Designing an antibody against a Bacteroidota/Chlorobiota toxin

The surface this antibody Fv covers is a largely helical face of its target, a toxin from the Bacteroidota/Chlorobiota group. Hydrophobic and positively charged side chains lie side by side there, bordered by loops and a short piece of strand. The structures and binding effects described here are computed estimates, plausible but never measured.

Target sequence: MVEIRFTRKAVEDLSDIWNYTADRWSERQADIYYRLLIASCRKLAGNPVLFGREYKELGEKVYGFKVNKHIVFYRIPDDGAIEVVRILHERMDLSNRFVD

Starting design: VH: EVQLQESGPSLVKPSQTLSLTCSVTGDSVTDNMWSWIRKFPGNKLEYMGYINSRGITYYHPSLKSRISITRDTSKNQYYLQLNSVTTEDTATYYCASFDGEVWGAGTTVTVSS VL: DIVLTQSPATLSVTPGDSVSLSCRASQSVELLLHWYQQKSHESPRLLIKYAFIPVSGIPSRFSGSGSGTDFTLSINSVETEDFGMYFCQQDMGAPLTFGGGTKLEIK

Folding the sequences together gives this model.
């Protein structure tokens, strides 16, 4: 099993997505969507090289994996873990928001 | 709009190689993951394999010795090659985006002597 | 391999009926289960992704539920254009697999 780590910014992104979804739809929908994002990270950890697209425009060795309307941005450190660095909506200004 | 279109022969003799082309429009073949899926007589679907944005492939274990999925970025196409076909390879072959949101029309391939 | 077992194999219904199609996985696929429709002479059409998210443009009478190993596609008030095959598909584990399908046919 590959370890999955979330940066502080990624945890904040998850919280923001949950709050937006809860306000727009419901807390029940927000909980389900949160579980989808976490499940997709587990799938990604099973083969991070296969599933990820490289986002060279955002930085060296930055990979992204699309889940519905969001992109899970991650790196693959030398220890074999996955480090989720951001989770951003696909319609966001990714170049600007990635470095926030 | 992304569109996919299969092309290739409709009849292949046993022991020959089946070769199919998927033409991609509205997206770059290097910006997505792309799949080959086939439907057998009797409505059974099989996920044959896929190619990712970096050219890395995954193949169904039962096909691994006979299958090749490749791409040509200059033509914006990706390809299926299936060697040493038998009548059991008779199916409708589809190209599709990996997420399943876009499919070609499908091409029926009959393997018969 | 993750085996997806769909039931029933065939549903014979009258337009206006509401139906539920079952998909059961041999091991957990969490929420990574998708539903397709395939009508005669057409390509598969993705209806529901990630167990519960309808694809844009899909009629609201289609909905999905479930997680883990037990999933349901619901069609409220079947219309004549809904007859055809329905497949579930998982992409949690390799190889990616489809269920055997449910045929929805007119009574």
């Amino acid at each position: 099993m590959v370890e999955i780590r979330f940066t502080r910014k990624a945890v904040e992104d998850l919280s923001d997505i949950w709050n937006y979804t809860a306000d727009r739809w419901s807390e029940r929908q927000a909980d389900i969507y949160y579980r989808l994002l976490i499940a997709s990270c587990r799938k990604l950890a099973g083969n991070p090289v296969l599933f990820g697209r490289e986002y060279k425009e955002l930085g060296e060795k930055v990979y992204g994996f699309k889940v519905n309307k969001h992109i899970v941005f991650y790196r693959i450190p030398d220890d074999g873990a996955i480090e989720v660095v951001r989770i951003l909506h696909e319609r966001m200004d990714l170049s600007n928001r990635f470095v926030d | 709009e992304v569109q996919l279109q299969e092309s290739g022969p409709s009849l292949v003799k046993p022991s020959q190689t089946l070769s199919l082309t998927c033409s991609v429009t509205g997206d770059s073949v290097t910006d997505n993951m792309w799949s080959w899926i086939r439907k057998f007589p009797g409505n059974k679907l099989e996920y044959m394999g896929y190619i990712n944005s970096r050219g890395i492939t995954y193949y169904h274990p039962s096909l691994k010795s006979r299958i090749s999925i490749t791409r040509d970025t200059s033509k914006n196409q990706y390809y299926l090659q299936l060697n040493s076909v038998t009548t059991e390879d008779t199916a409708t072959y589809y190209c599709a985006s990996f997420d399943g949101e876009v499919w070609g029309a499908g091409t029926t391939v009959t393997v018969s002597s | 391999d993750i085996v997806l077992t769909q039931s029933p194999a065939t549903l014979s219904v009258t337009p206006g009926d509401s139906v539920s199609l079952s998909c059961r996985a041999s091991q957990s696929v969490e929420l990574l289960l998708h539903w397709y429709q395939q009508k005669s002479h057409e390509s598969p059409r993705l209806l529901i992704k990630y167990a519960f998210i309808p694809v844009s443009g899909i009629p609201s009478r289609f909905s999905g539920s479930g997680s883990g190993t037990d999933f349901t596609l619901s069609i409220n008030s079947v219309e004549t254009e809904d007859f055809g095959m329905y497949f579930c598909q998982q992409d949690m584990g390799a190889p990616l697999t489809f269920g055997g399908g449910t045929k929805l046919e007119i009574k």

Antibody residues are marked VH or VL and numbered sequentially along each chain; unmarked residues belong to the toxin. At the start, VL lies along the helix from I32 to K43 and reaches N68, while VH covers the stretch around L50 and F51. Each step is made on the best design so far and compared with it.

What does VH R54M do, given that the arginine hydrogen-bonds to the backbone of V49 and G52 and rests against V49 and Y63? Predicted binding is about the same, so the starting design stays. Methionine touches V49, E54 and Y63, while VH S53 meets R53 and VH F98 meets F51. This packing may offset the lost hydrogen bonds.

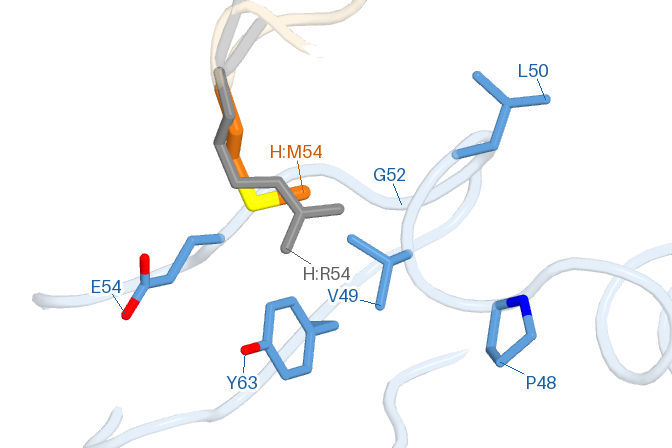
VH R54M is shown near V49, G52, E54 and Y63, with the old side chain gray, the new one orange and the toxin's residues blue. The close-ups each come from a single predicted structure, whose polar contacts are dashed; some don't hold up in repeat predictions, and the text doesn't count them.

What about VH S53Y, where the serine only grazes G52 and R53? Predicted binding is stronger, and the substitution is carried forward. Tyrosine lies against both loop residues, and VH N52 trades its hydrogen bond to V49 for packing against L50. Glycine leaves the backbone exposed, so a flat ring probably covers surface that serine cannot reach.

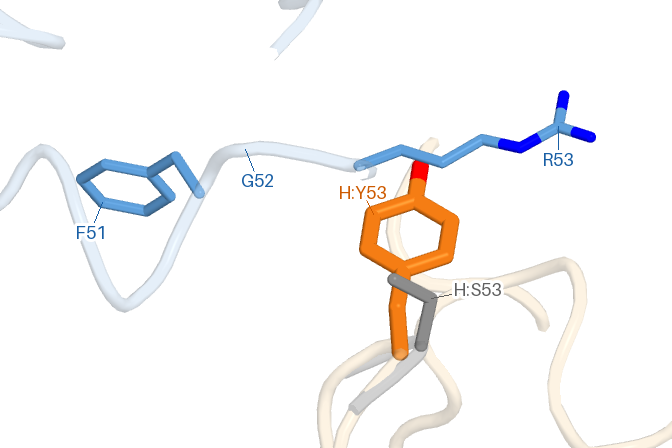
VH S53Y is shown beside F51, G52 and R53.

How does VH N52D fare, when the asparagine touches L50 and hydrogen-bonds to its backbone? It is predicted to impair binding severely and is dropped. Aspartate makes only faint contact with V49 and L50, and VH Y50 loses its hold on L50. The likely reason is that asparagine can donate a hydrogen bond to a backbone carbonyl, whereas aspartate cannot and carries a charge that is costly to bury.

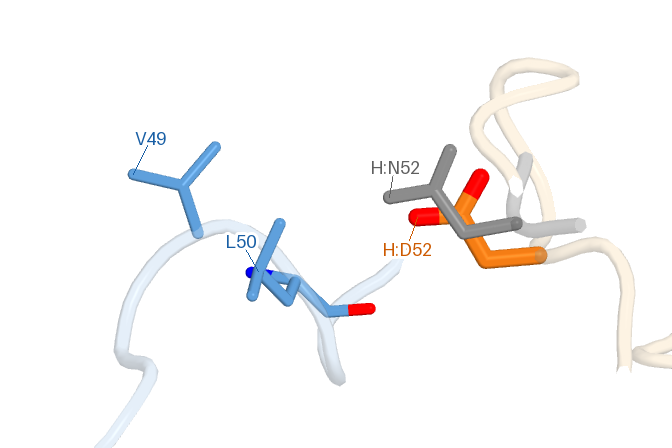
VH N52D is shown with V49 and L50.

What follows from VH Y53R + VH Y58F + VL E30L + VL Y50H? Beforehand, VH Y53 covers G52 and R53, VH Y58 brushes L50, VL E30 touches A39 and forms a salt bridge with R42, and VL Y50 contacts L36 and N68. The set is predicted to be highly damaging and is not kept. The antibody can no longer be placed reliably on the toxin, so there are no new contacts to interpret, and no single substitution can be blamed.

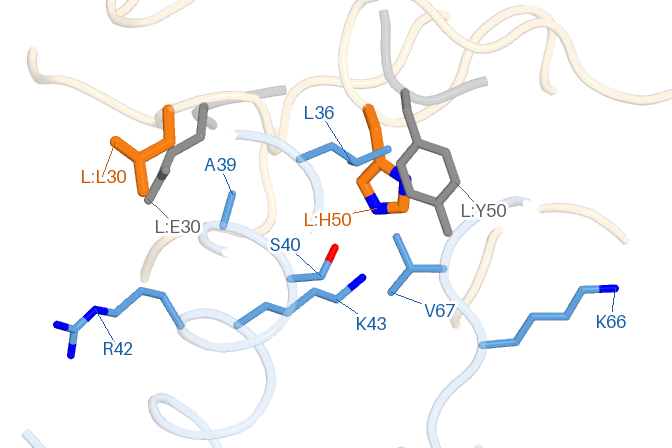
VL Y50H and VL E30L are shown with toxin residues including L36, A39, R42 and K43.

What is the effect of VL L31F, at a leucine that sits against R35 and L36? It is expected to reduce affinity, so leucine stays. Phenylalanine keeps both neighbours and adds I32, so the contacts alone do not explain the loss. The rigid ring may simply fit this part of the helix less well.

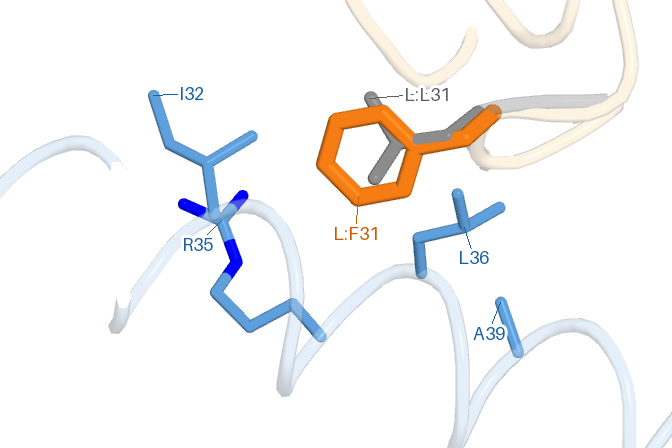
VL L31F is shown next to I32, R35, L36 and A39.

What happens with VL K49G, at a framework lysine that here just reaches N68? The substitution is predicted to be tolerated, but it is not adopted. Glycine makes no lasting contact, while VL Y50 gains a hydrogen bond to the backbone of N68 and VL S67 gains one to R35. The lysine seems to contribute little.

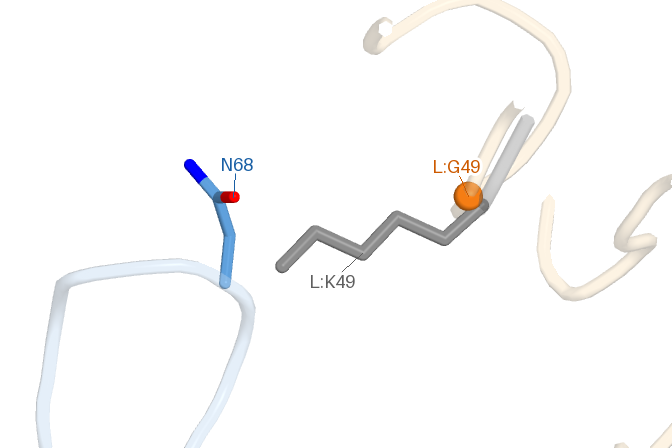
VL K49G is shown with N68.

What comes of VH M33I + VH R54S + VL F52Y + VL M92W? Going in, VH M33 touches F51, VH R54 hydrogen-bonds to the backbone of V49, VL F52 rests on I32 and Y33, and VL M92 skims A39, R42 and K43. The combination is predicted to stabilize the complex, and all four substitutions enter the best design so far.

VL W92 now lies across A39, R42 and K43. VH I33 keeps F51, VH S54 has no stable contact, VL Y52 keeps only I32, and VH N52 regains its bond to V49. A broad tryptophan ring suits an alanine flanked by the hydrocarbon stems of arginine and lysine, making it a plausible contributor, though this step does not isolate it.

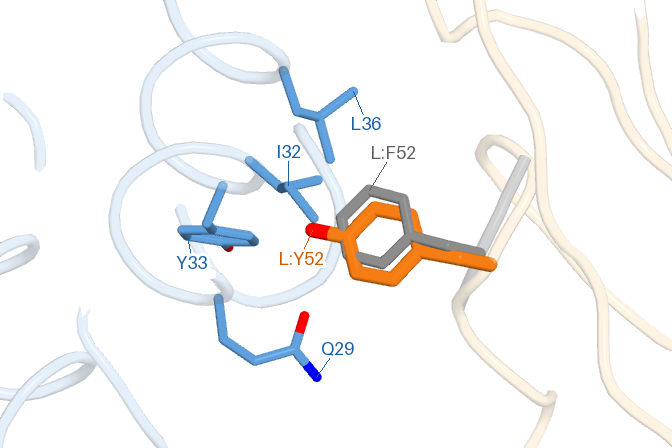
VL F52Y is shown near Q29, I32, Y33 and L36.

How does the design respond to VH Y50R + VL E30D + VL I53L + VL W92Y? VH Y50 currently contacts L50, VL E30 meets A39, VL I53 touches Y33 and N68, and VL W92 spans A39, R42 and K43. Predicted binding is much weaker, and the set is discarded. VH R50 still reaches L50, and VL D30 keeps A39 and adds a salt bridge to R35, but VL L53 loses Y33 and VL Y92 has no lasting contact. The new charge pair apparently cannot make up for the lost packing along the helix.

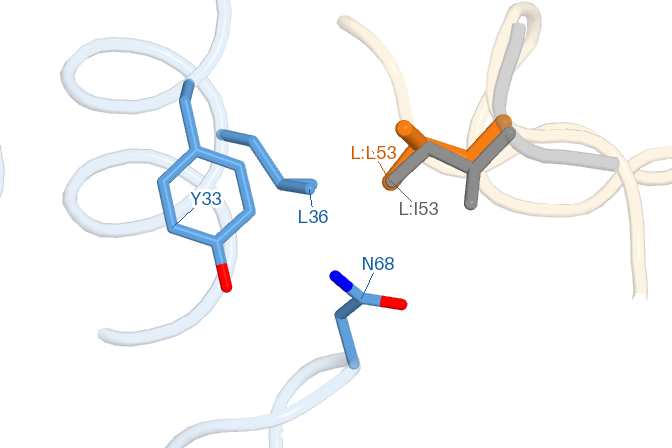
VL I53L is shown with Y33, L36 and N68.

What does VH I33L change, where isoleucine leans on F51? Expected affinity hardly moves, and isoleucine stays. Leucine only brushes L50 and F51, and VH F98 loses F51, while VH Y58 settles against L50, perhaps in compensation.

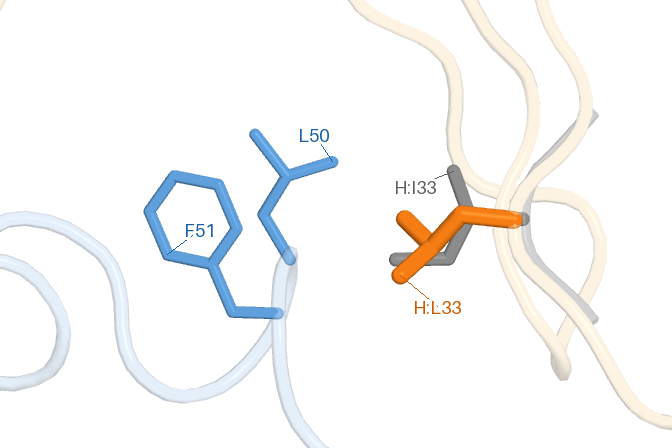
VH I33L is shown beside L50 and F51.

And VL K49V, now that the lysine hydrogen-bonds to N68? Predicted binding is essentially unchanged, and the substitution is left out. Valine has no stable contact with the toxin. Together with the earlier glycine, this suggests that the lysine's link to N68 is dispensable.

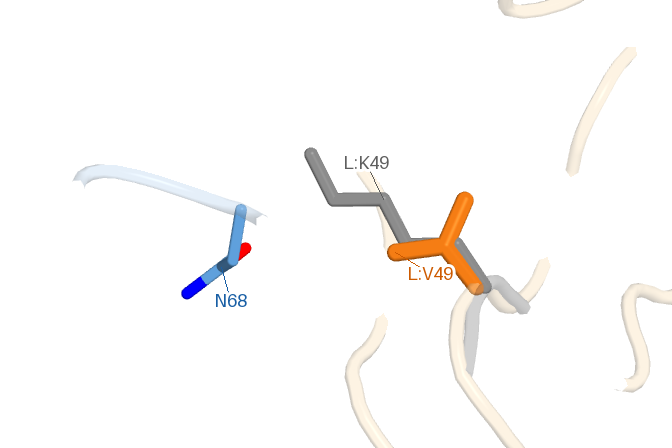
VL K49V is shown near N68.

What results from VH Y58T, at a tyrosine on the fringe of L50? It is predicted to be neutral, so tyrosine remains. Threonine touches L50 just as lightly, and the bond from VL K49 to N68 disappears. The ring probably buries too little surface to matter.

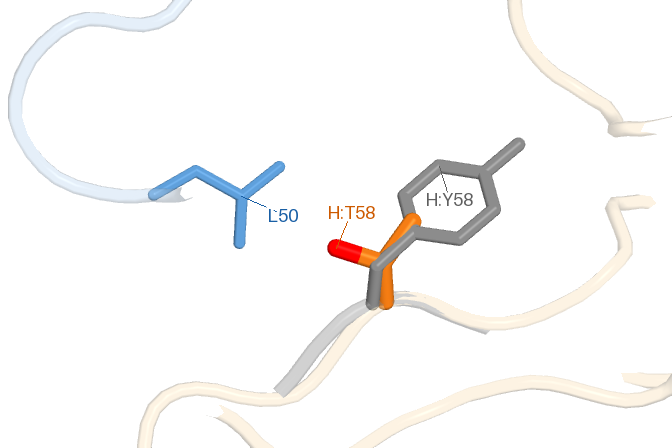
VH Y58T is shown with L50.

How about VL Y52G, where the tyrosine lies against I32? The substitution is predicted to be tolerated, and the best design so far stands. Glycine makes no persistent contact, but VL L31 now reaches I32 and may cover for the missing ring.

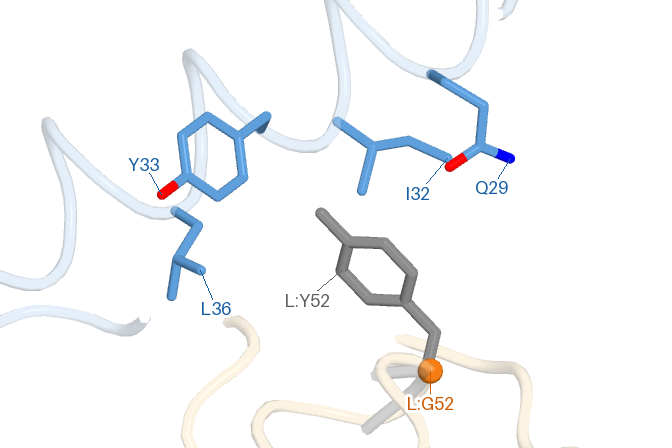
VL Y52G is shown beside Q29, I32, Y33 and L36.

Where does VH F98W + VL E30L + VL L31A + VL I53L lead? Before the step, VH F98 touches F51, VL E30 meets A39, VL L31 contacts R35 and L36, and VL I53 contacts Y33 and N68. The set is predicted to destabilize the complex and is dropped. VH W98 adds K43 and VL L30 keeps A39, but VL A31 scarcely reaches L36, VL L53 loses Y33, and VL W92 loses A39. Thinner packing on the helix is a likely cause, though the individual effects cannot be separated.

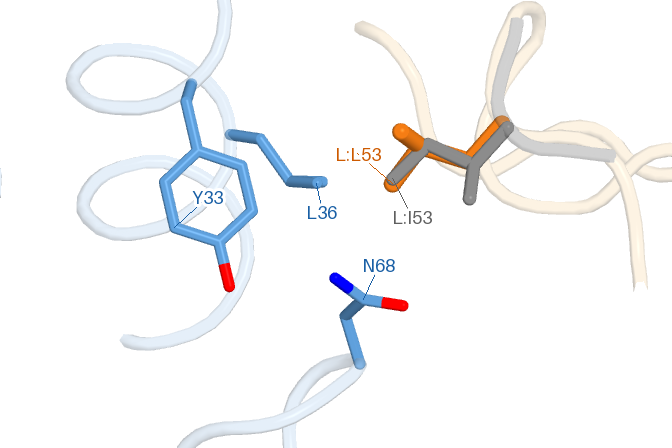
VL I53L is shown near Y33, L36 and N68.

What does VH D31N do to a site where aspartate grazes R53? No real change in affinity is expected, and aspartate stays. Asparagine has no steady partner, which suggests that the charge attraction at this edge is worth little.

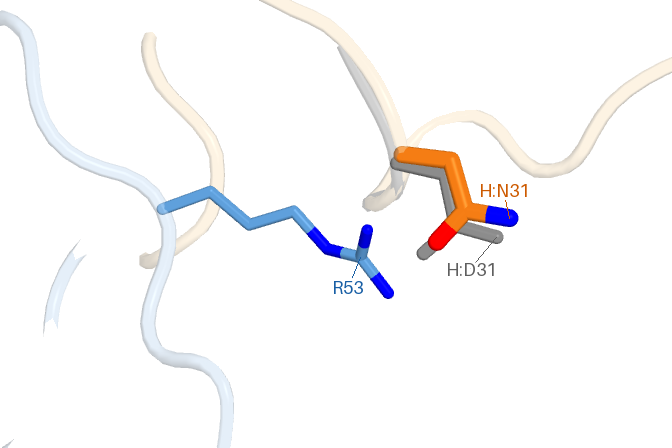
VH D31N is shown with R53.

What is the outcome of VL E30V + VL L32D + VL K49F + VL Y50S? Here VL E30 touches A39, VL L32 lies against K43, VL K49 hydrogen-bonds to N68, and VL Y50 contacts L36 and N68. The combination is expected to reduce affinity sharply and is not kept.

VL V30 only skims A39, VL D32 forms a salt bridge with K43, VL F49 rests on N68, and VL S50 retains just L36. VL W92 also loses A39 and R42. Putting small polar side chains in the middle of this patch may loosen it more than a salt bridge can repay.

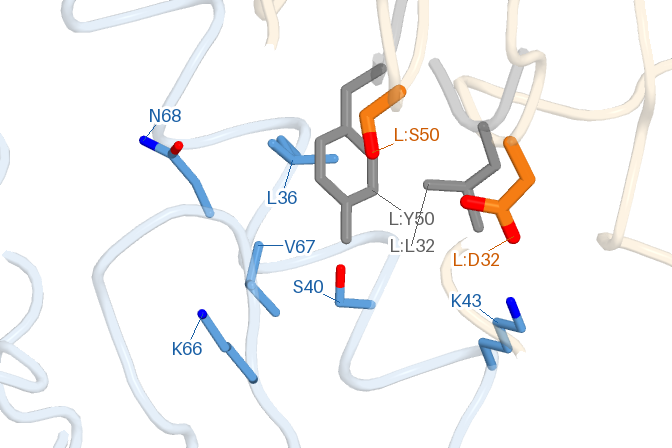
VL Y50S and VL L32D are shown with toxin residues including L36, S40, K43 and N68.

How does VH F98L fare, given that the phenylalanine touches F51? Predicted binding stays level, and phenylalanine is retained. Leucine makes no lasting contact, while VH Y58 picks up L50, so the pairing of aromatic rings appears optional.

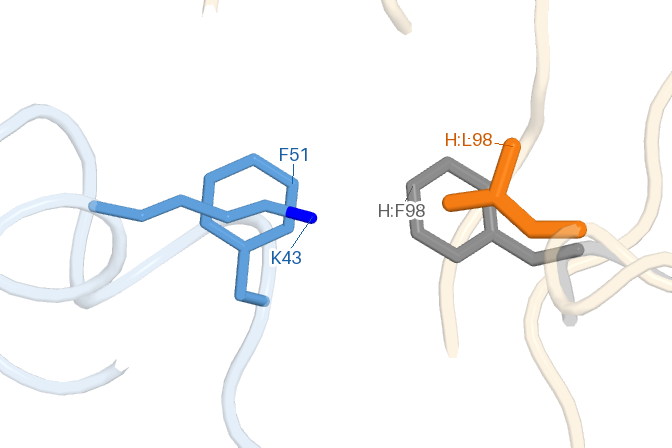
VH F98L is shown near K43 and F51.

What about VH D31Y, at the aspartate that lightly touches R53? It is predicted to be tolerated without benefit and is not adopted. Tyrosine, like asparagine, finds no stable contact, probably because the position lies at the rim of the interface.

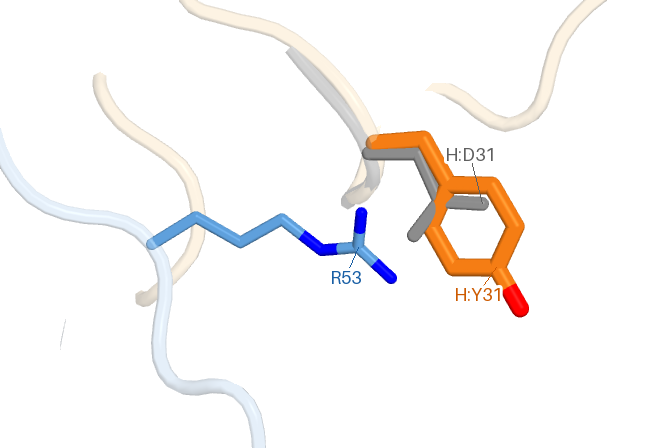
VH D31Y is shown beside R53.

The best design overall carries VH M33I + VH S53Y + VH R54S + VL F52Y + VL M92W. Its predicted binding is much stronger than that of the starting design, and its interface is modelled with confidence.

Final design: VH: EVQLQESGPSLVKPSQTLSLTCSVTGDSVTDNIWSWIRKFPGNKLEYMGYINYSGITYYHPSLKSRISITRDTSKNQYYLQLNSVTTEDTATYYCASFDGEVWGAGTTVTVSS VL: DIVLTQSPATLSVTPGDSVSLSCRASQSVELLLHWYQQKSHESPRLLIKYAYIPVSGIPSRFSGSGSGTDFTLSINSVETEDFGMYFCQQDWGAPLTFGGGTKLEIK

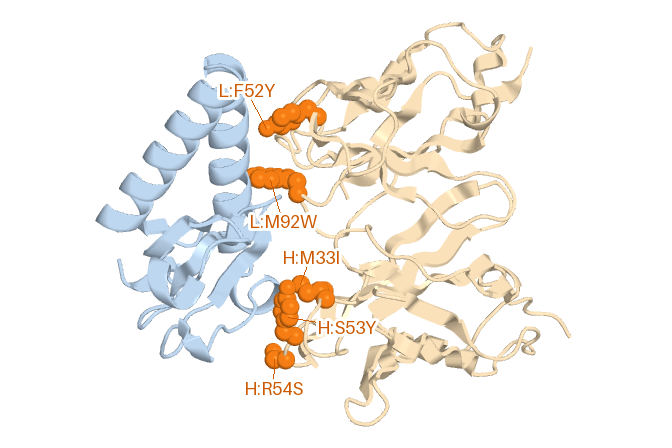
The whole final complex is shown with the toxin pale blue, the antibody pale orange and the side chains that differ from the start as orange spheres.

What, then, does this toxin want from a binder? Along V49 to R53, the predictions favor an asparagine at VH 52 to hydrogen-bond to the backbone and a tyrosine at VH 53 to cover G52 and R53. Single substitutions support both choices. Nearby, VH Y50 and VH I33 supply hydrophobic contact with L50 and F51.

On the helix, the predictions favor leucine over phenylalanine at VL 31. Less certainly, because the evidence comes from combined steps, they favor hydrophobic and aromatic packing from VL W92, VL L32, VL Y50 and VL I53. VL D91 forms a salt bridge with K43 but is never varied, and VL E30 changes in every combination predicted to be damaging, though never alone.

VH 31, 33, 54, 58 and 98 and VL 49 and 52 are predicted to tolerate the single substitutions tried there. The predictions argue against an aspartate at VH 52, and against giving up packing along the helix in exchange for new salt bridges to its basic residues.